Designing an antibody against hemerythrin subunit 2

A lysine stands out from a helical face of annelid hemerythrin subunit 2, our target, and three residues of our starting antibody gather around it. The antibody is an Fv, with heavy (HC) and light (LC) chain variable domains. The structures are computed, and every shift in binding is a prediction rather than a measurement.

Here is the target: MGFPIPDPYVWDPSFRIFYSIIDDEHKTLFNGIFHLGHDDSADNLAELRRCTGKHFLNEQVLMQDSQYAGYAEHVRAHDGFIHQLDNWHGDVKWAKNWLVNHIKTIDFKYKGKI

Here is the starting antibody: VH: DVQLQESGPSLVKPSQTLSLTCSVTGDSITSSLYSWIRKFPGNRLEYMGYVSFSGKTVYNPSLKSRISITRDTSKNQYYLDLNSVTTEDTATYYCANDILQYWGQGTLVTVSA VL: DIVLTQSPATLSVTPGNSVSLSCRASQSVLTNLHWYQQKSHESPRLLIKYASFRESGIPSRFRGRGRGTRFRLSINSVETEDFGMYFCQQVYRRPYTFGGGTKLEIK

Modelled complex:
């Protein structure tokens, strides 16, 4: 299943999860990927890694706090993205697709449940 | 960069409450998870608990009846209260944030008569 | 509780040699394992997050790997500044737990 990739690559209300902290963090991930696509520098990669780590921690804490049944599956998806960032080879198109599909498929599953 | 600093007494008597403050600069305390960790003599670390960005608190079950973590968002501070201390609570106490990326300098608290 | 067992408890090394520190979890934590260094009289310092993400400012001689229940921290060509305690921590299930530590000391 594929979802349209925004162009320009910017968060829009179709991605809203209605958890303000998470929606704000999603915006930082969109920005991080956008900037990395524009300038594949060590600094931009480091910023995306920082935003990713913070977002995954906060999202996983929410899932743990609510005893969300999909926690393990969700964390496995996070592990996949972490692995790609750790072995970054400039796959900006992949990162754009991953974030869009992750939000609209996996994150949407926890709406109202965490 | 985020900076954290512990403050509070260095000596507490048994049966009293150990109270510490963590002052945070460079980040809003409501945008991150904030933790208390302690290191016992002998280099054993214990995760005591956290206050999340939403204000929810979670405590290590080993401390549940004695521990309280609170925060004051207007001062950008969060606090540890540990009730009914014994000499076994002698440790260096640290505040830290998120995935423990930033740590305070630590404060040694000795519990003795 | 998820128990993290670090081995060896003490590791003696001559500067310039490489070492590997082990952390074993009693149940899977996926990649939700972090590594810290603590030198004498200092606060713990985050080295590696999520098993393999080297924290900003950490020298490339530090590398983490693993997932599930078995994790390693490698230090290539140990420098004198690397001596101290190393701890792993899991954040997959509460309560979050630390390993017992590995002391890295000069041989």
């Amino acid at each position: 299943m594929g979802f349209p990739i925004p162009d320009p690559y910017v968060w829009d209300p179709s991605f809203r999860i209605f958890y303000s902290i998470i929606d704000d963090e999603h915006k930082t991930l969109f920005n991080g990927i956008f900037h990395l696509g524009h300038d594949d520098s060590a600094d931009n990669l480091a910023e995306l890694r920082r935003c990713t780590g913070k977002h995954f921690l906060n999202e996983q804490v929410l899932m743990q706090d609510s005893q969300y049944a999909g926690y393990a599956e969700h964390v496995r998806a996070h592990d996949g993205f972490i692995h790609q960032l750790d072995n970054w080879h400039g796959d900006v198109k992949w990162a754009k697709n991953w974030l869009v599909n992750h939000i609209k498929t996996i994150d949407f599953k926890y709406k109202g449940k965490i | 960069d985020v900076q954290l600093q512990e403050s509070g007494p260095s000596l507490v008597k048994p049966s009293q409450t150990l109270s510490l403050t963590c002052s945070v600069t460079g980040d809003s305390i409501t945008s991150s998870l904030y933790s208390w960790i302690r290191k016992f003599p002998g280099n054993r670390l214990e995760y005591m608990g956290y206050v999340s960005f939403s204000g929810k608190t979670v405590y290590n079950p080993s401390l549940k009846s004695r521990i309280s973590i609170t925060r004051d968002t207007s001062k950008n501070q969060y606090y540890l209260d540990l009730n009914s201390v014994t000499t076994e609570d002698t440790a260096t106490y640290y505040c830290a944030n998120d995935i423990l990326q930033y740590w305070g300098q630590g404060t040694l608290v000795t519990v003795s008569a | 509780d998820i128990v993290l067992t670090q081995s060896p408890a003490t590791l003696s090394v001559t500067p310039g040699n490489s070492v590997s520190l082990s952390c074993r979890a009693s149940q899977s934590v996926l990649t939700n394992l972090h590594w810290y260094q603590q030198k004498s009289h200092e606060s713990p310092r985050l080295l590696i997050k999520y098993a393999s993400f080297r924290e900003s400012g950490i020298p490339s001689r530090f590398r983490g790997r693993g997932r599930g229940t078995r994790f390693r921290l490698s230090i290539n060509s140990v420098e004198t500044e690397d001596f101290g305690m190393y701890f792993c921590q899991q954040v997959y299930r509460r309560p979050y737990t630390f390993g017992g530590g590995t002391k890295l000391e000069i041989k």

Numbering is sequential along each chain. Antibody residues carry HC or LC; all others, like that lysine, K54, belong to the target. Each design is compared with the parent sequence, the best one so far.

We begin with LC L30Y, LC V91E and LC Y92I. The leucine lies against V75 and R76, the valine grazes Q64 and Y71, and the tyrosine rests on Y71 and V75. Should these mutations be adopted, we expect the target to be held about equally tightly. Each replacement keeps those contacts, perhaps explaining the tie, and we keep the parent.

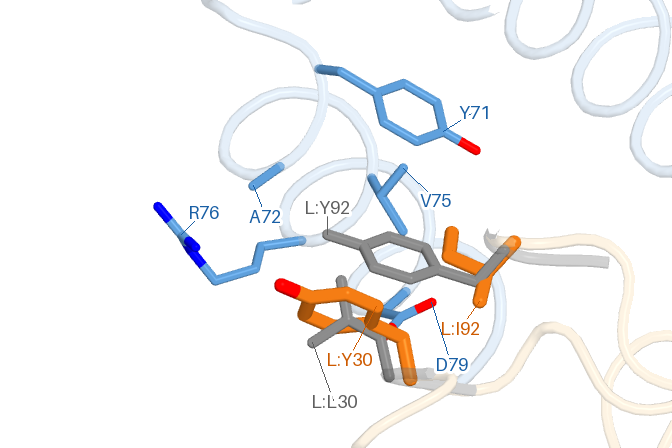
LC Y92I and LC L30Y near Y71, V75 and R76, with old side chains gray, new ones orange and target residues blue. Only one of the repeated predictions is pictured each time, with dashes for its possible hydrogen bonds; some don't hold up in repeat predictions, and the text doesn't count them.

Next come LC T31Y, LC F53V and LC Y96N. The threonine hydrogen-bonds to D79, the phenylalanine covers R49, I82, L85 and D86, and the tyrosine hydrogen-bonds to Q64. Together they greatly weaken predicted binding. No reliable pose emerges, so we cannot assign blame.

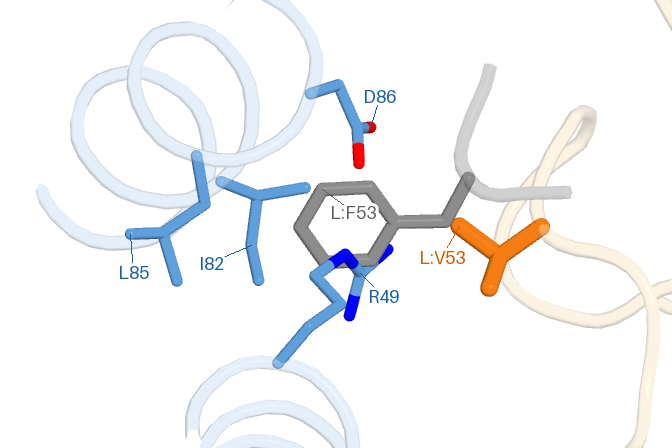
LC F53V with R49, I82, L85 and D86.

LC V91T, in CDR-L3, gives a hydroxyl to the valine that only brushes Q64 and Y71. The computed call is better, and this becomes the parent sequence. Threonine makes just as little contact, while HC L33 now reaches L57. The contacts do not clearly explain the gain.

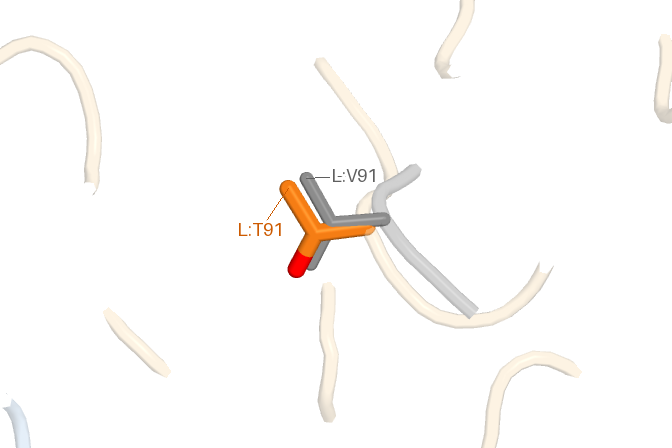
LC V91T, with no target residue close enough to draw.

HC D98N alters the CDR-H3 aspartate that forms a salt bridge with K54 and leans on L57. In the model, this design badly underperforms the parent, with no trustworthy pose. Asparagine has nearly the same shape without the charge, so the salt bridge probably anchors the interface.

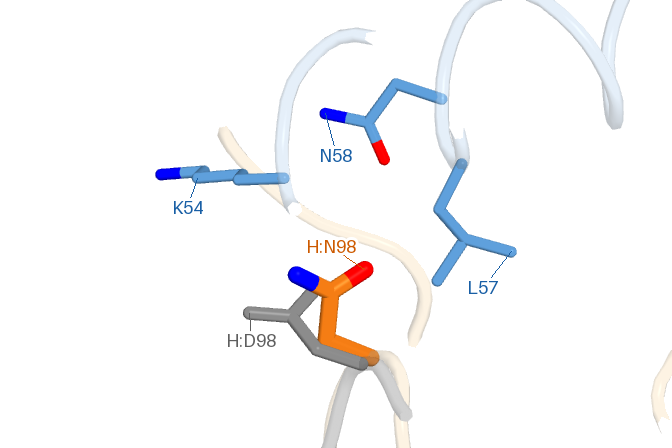
HC D98N with K54, L57 and N58.

Now we combine HC K56R, HC D98F and LC L30M. The lysine hydrogen-bonds to the backbone of D65, the aspartate pairs with K54, and the leucine sits on V75 and R76. This is a far weaker predicted hit, again without a dependable pose. Losing the aspartate's charge could suffice, though the other mutations may contribute.

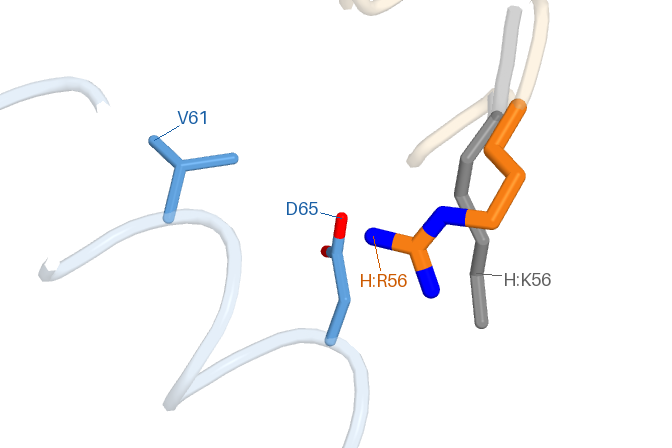
HC K56R, laid onto the earlier design's pose, with V61 and D65.

LC R94H replaces a CDR-L3 arginine that lies along Q64, hydrogen-bonds to its backbone and pairs with D65. With histidine, we expect the target to be held more weakly. It still touches and hydrogen-bonds to Q64, but nothing replaces the bond to D65, which likely accounts for the loss in this parent.

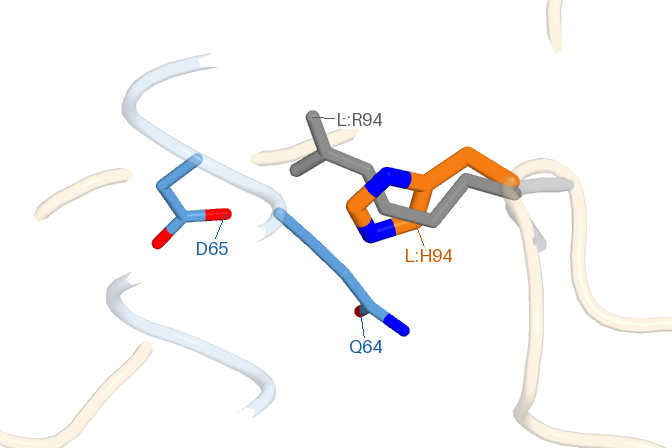
LC R94H with Q64 and D65.

LC Y92S removes the ring resting on Y71 and V75. It sharply weakens predicted binding. The backbone still hydrogen-bonds to Y71 and adds Q64, but the side-chain packing is gone. Since isoleucine kept that packing in a design that tied, nonpolar bulk seems to matter more than aromaticity.

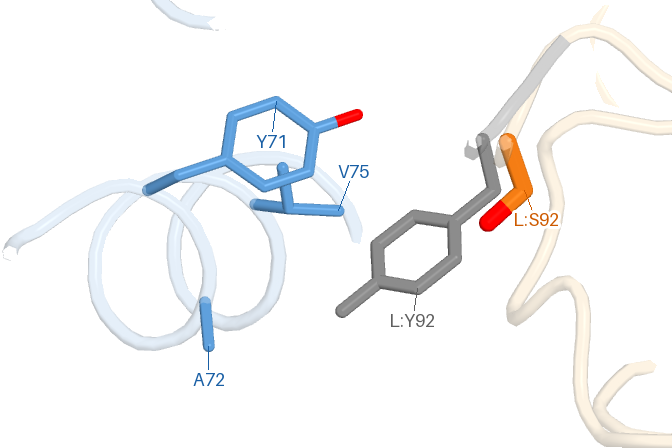
LC Y92S with Y71, A72 and V75.

LC F53M swaps the CDR-L2 ring covering R49, I82, L85 and D86 for a flexible chain. The predicted verdict is little difference, so the parent stays. Methionine loses D86 but reaches the other three, apparently enough to cover this largely hydrophobic patch.

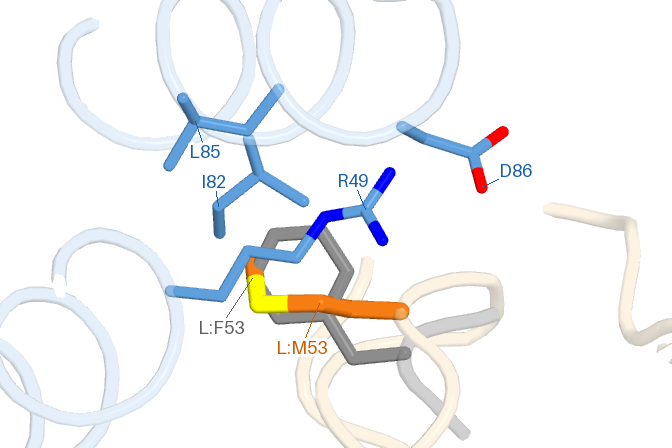
LC F53M with R49, I82, L85 and D86.

LC R94S shortens the arginine that engages Q64 and D65. This design falls far short of the parent in modelled binding. Serine hardly reaches Q64, and LC Y50 and HC L33 lose contacts too. Histidine fared less badly, suggesting that lying along Q64 has value of its own.

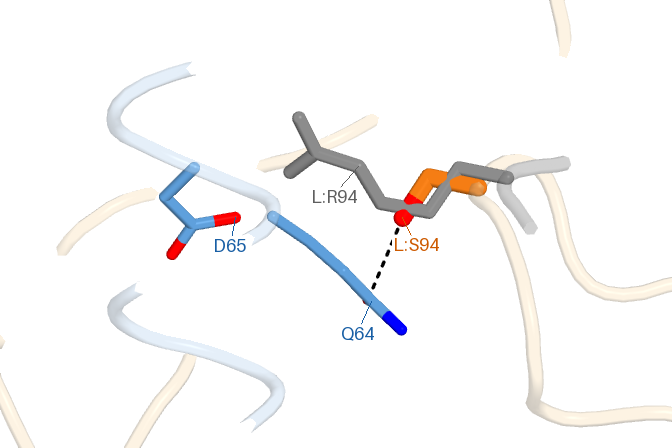
LC R94S with Q64 and D65.

LC T31S removes a methyl from the CDR-L1 threonine that presses on D79 and hydrogen-bonds to it through backbone and side chain. We get a stronger predicted hit, and a new parent sequence. Serine keeps both bonds and now touches I82, while LC R67 meets H83. Perhaps the smaller residue lets the loop settle more comfortably.

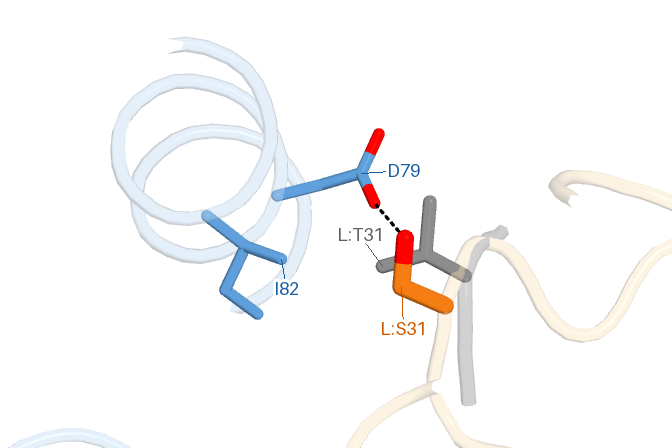
LC T31S with D79 and I82.

HC S52K puts a positive charge in CDR-H2, where serine scarcely contacts D65. Were we to adopt it, the expected grip would be weaker. Lysine does form a salt bridge with D65, but LC R94 loses its packing on Q64. With HC K56 also nearby, a third cation may crowd this aspartate.

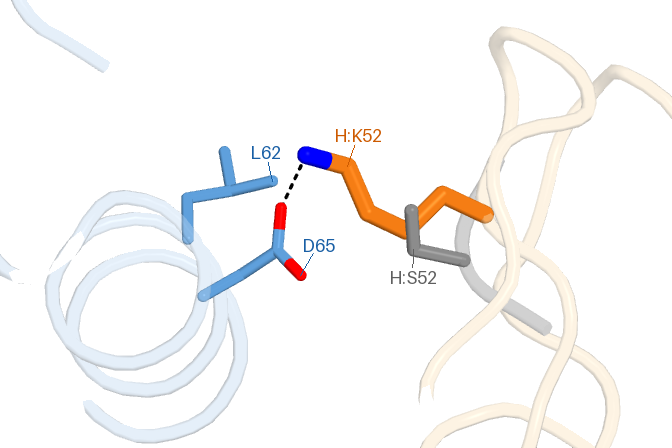
HC S52K with L62 and D65.

We turn to HC Y50M, LC S31K and LC F53V. The tyrosine touches V61 and hydrogen-bonds to D65, the serine bonds to D79, and the phenylalanine spans R49, T52, I82 and L85. The combination greatly weakens predicted binding. Methionine loses D65, lysine trades a D79 hydrogen bond for a salt bridge with D86, and valine retains only R49. Uncovering I82 and L85 is a plausible cause, but it is not isolated.

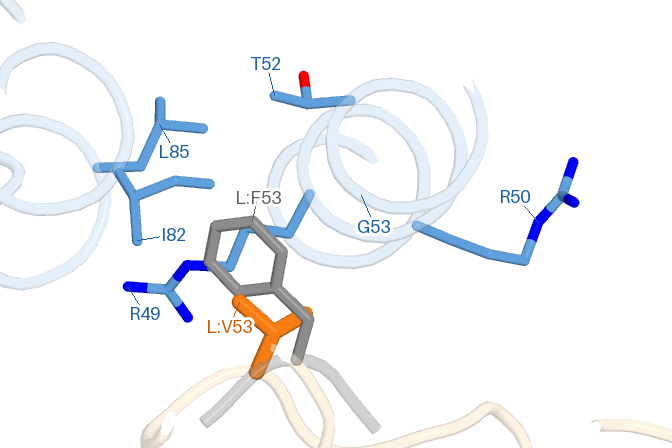
LC F53V with R49, T52, I82 and L85.

Consider HC S31R, LC F53W and LC Y96F. The serine skims I21, the phenylalanine covers the patch around I82, and the tyrosine hydrogen-bonds to Q64. The computed call is better, and all three enter the parent sequence. Arginine lies on I21 and pairs with D24. Tryptophan covers the patch, reaches D86 and hydrogen-bonds to the backbone of I82, while LC F96 gives up the bond to Q64. The added contacts probably help, though we cannot divide the credit.

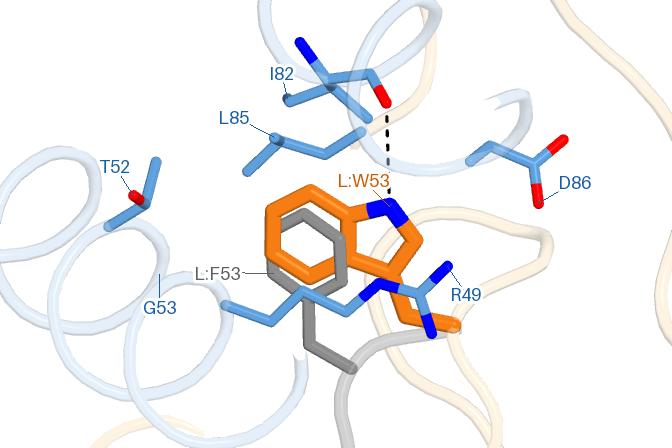
LC F53W with R49, T52, I82, L85 and D86.

LC L30D puts an acid in place of the leucine on V75 and R76. This design roughly matches the parent in predicted binding and is not kept. Aspartate loses that packing and sits near the like charge of D79, so the tie is not readily explained. The position appears tolerant.

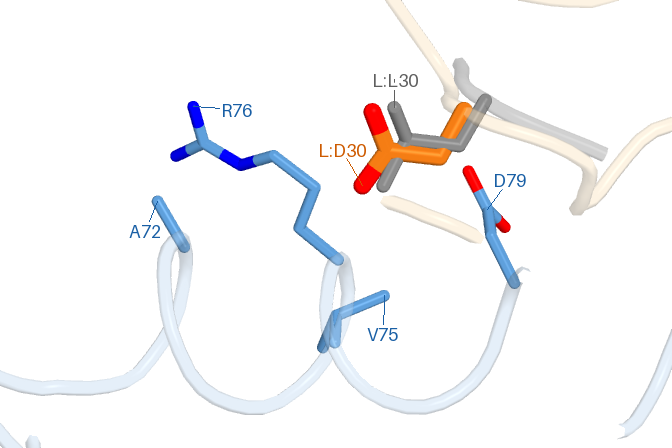
LC L30D with V75, R76 and D79.

HC Y50N, HC F53W and LC Y92Q change three aromatics, which contact V61 and D65; I21, N58 and L62; and Y71 and V75, respectively. The result is a weaker predicted hit. Tryptophan keeps its partners, but asparagine makes no lasting contact and glutamine retains only backbone bonds. Either lost tyrosine could be responsible.

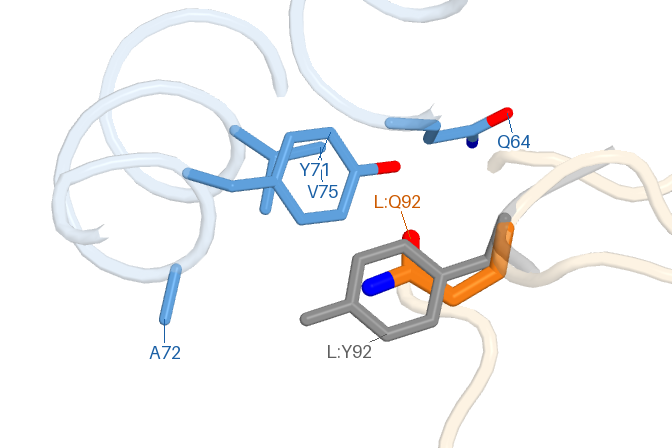
LC Y92Q with Q64, Y71 and V75.

HC R31K changes the CDR-H1 arginine that lies on I21 and pairs with D24. With lysine, the target should be held about as tightly, by prediction, and arginine stays. Lysine loses both contacts and bonds through its backbone to K54 and N58, so the D24 salt bridge looks dispensable.

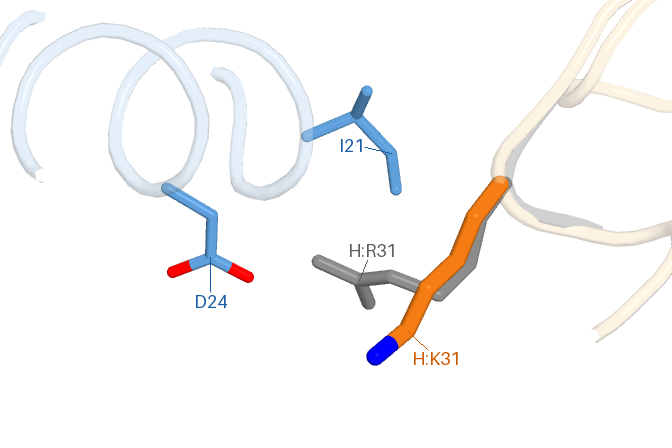
HC R31K with I21 and D24.

We revisit LC R94H in the current parent, where arginine still engages Q64 and D65. It has little effect on predicted binding and is not adopted. This time histidine hydrogen-bonds to D65 as well as lying on Q64. Reaching both may be what counts, and that seems to depend on the surrounding sequence.

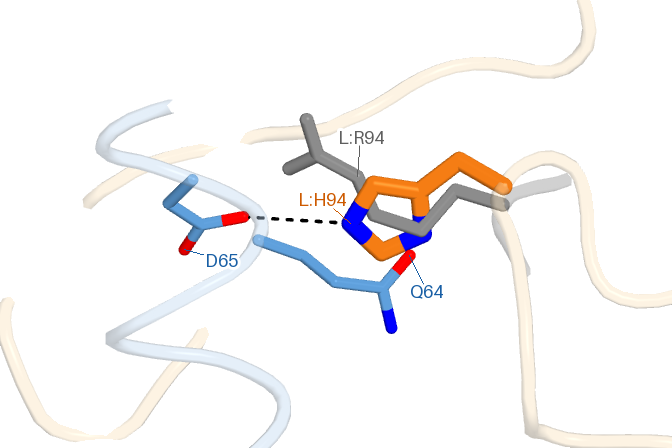
LC R94H with Q64 and D65.

HC T30I replaces a CDR-H1 threonine that only grazes I21. The modelled call is no real difference, and we keep threonine. Isoleucine makes equally little contact, so its extra hydrophobicity probably goes unused.

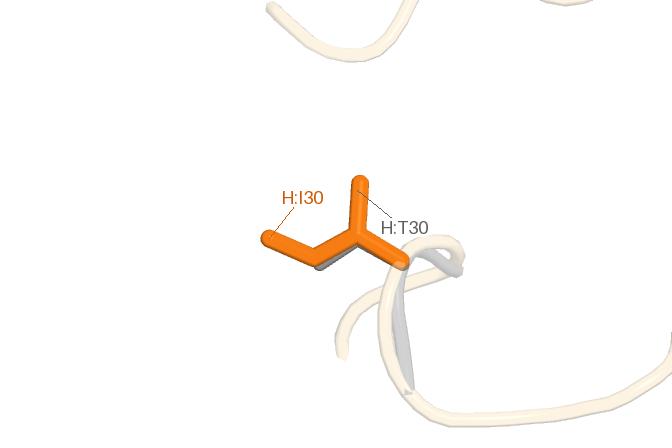
HC T30I, with no target residue near enough to draw.

The best design overall carries HC S31R, LC T31S, LC F53W, LC V91T and LC Y96F. It is predicted to bind far better than the start, with a confidently modelled interface.

Here is its sequence: VH: DVQLQESGPSLVKPSQTLSLTCSVTGDSITRSLYSWIRKFPGNRLEYMGYVSFSGKTVYNPSLKSRISITRDTSKNQYYLDLNSVTTEDTATYYCANDILQYWGQGTLVTVSA VL: DIVLTQSPATLSVTPGNSVSLSCRASQSVLSNLHWYQQKSHESPRLLIKYASWRESGIPSRFRGRGRGTRFRLSINSVETEDFGMYFCQQTYRRPFTFGGGTKLEIK

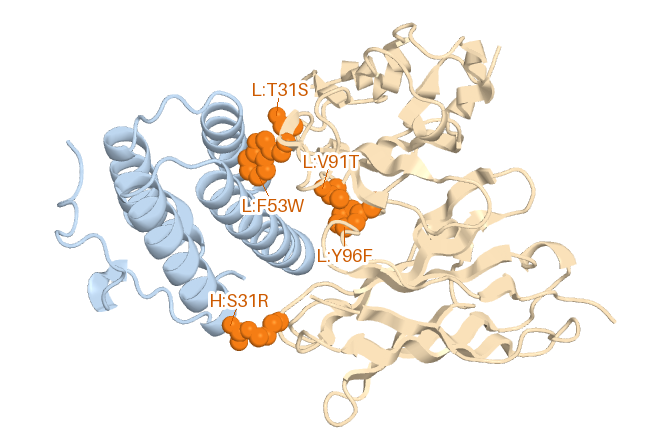
The final complex, target pale blue and antibody pale orange, with side chains that differ from the start as orange spheres.

So what does this target want? The predictions favor an aspartate at HC 98 facing K54, nonpolar bulk at LC 92 over Y71 and V75, and a residue at LC 94 that reaches both Q64 and D65, most dependably arginine. They favor a large hydrophobic side chain at LC 53 over I82 and L85, a small serine at LC 31 beside D79 and, for less obvious reasons, threonine at LC 91. Tyrosine at HC 50 looks worth keeping, though it is never changed alone, while LC 30, HC 30 and HC 31 appear more forgiving.

They disfavor neutralizing HC D98, shrinking LC Y92 or LC R94 to serine, and adding a lysine at HC 52 beside D65. Here, a new salt bridge is no guarantee of better predicted binding.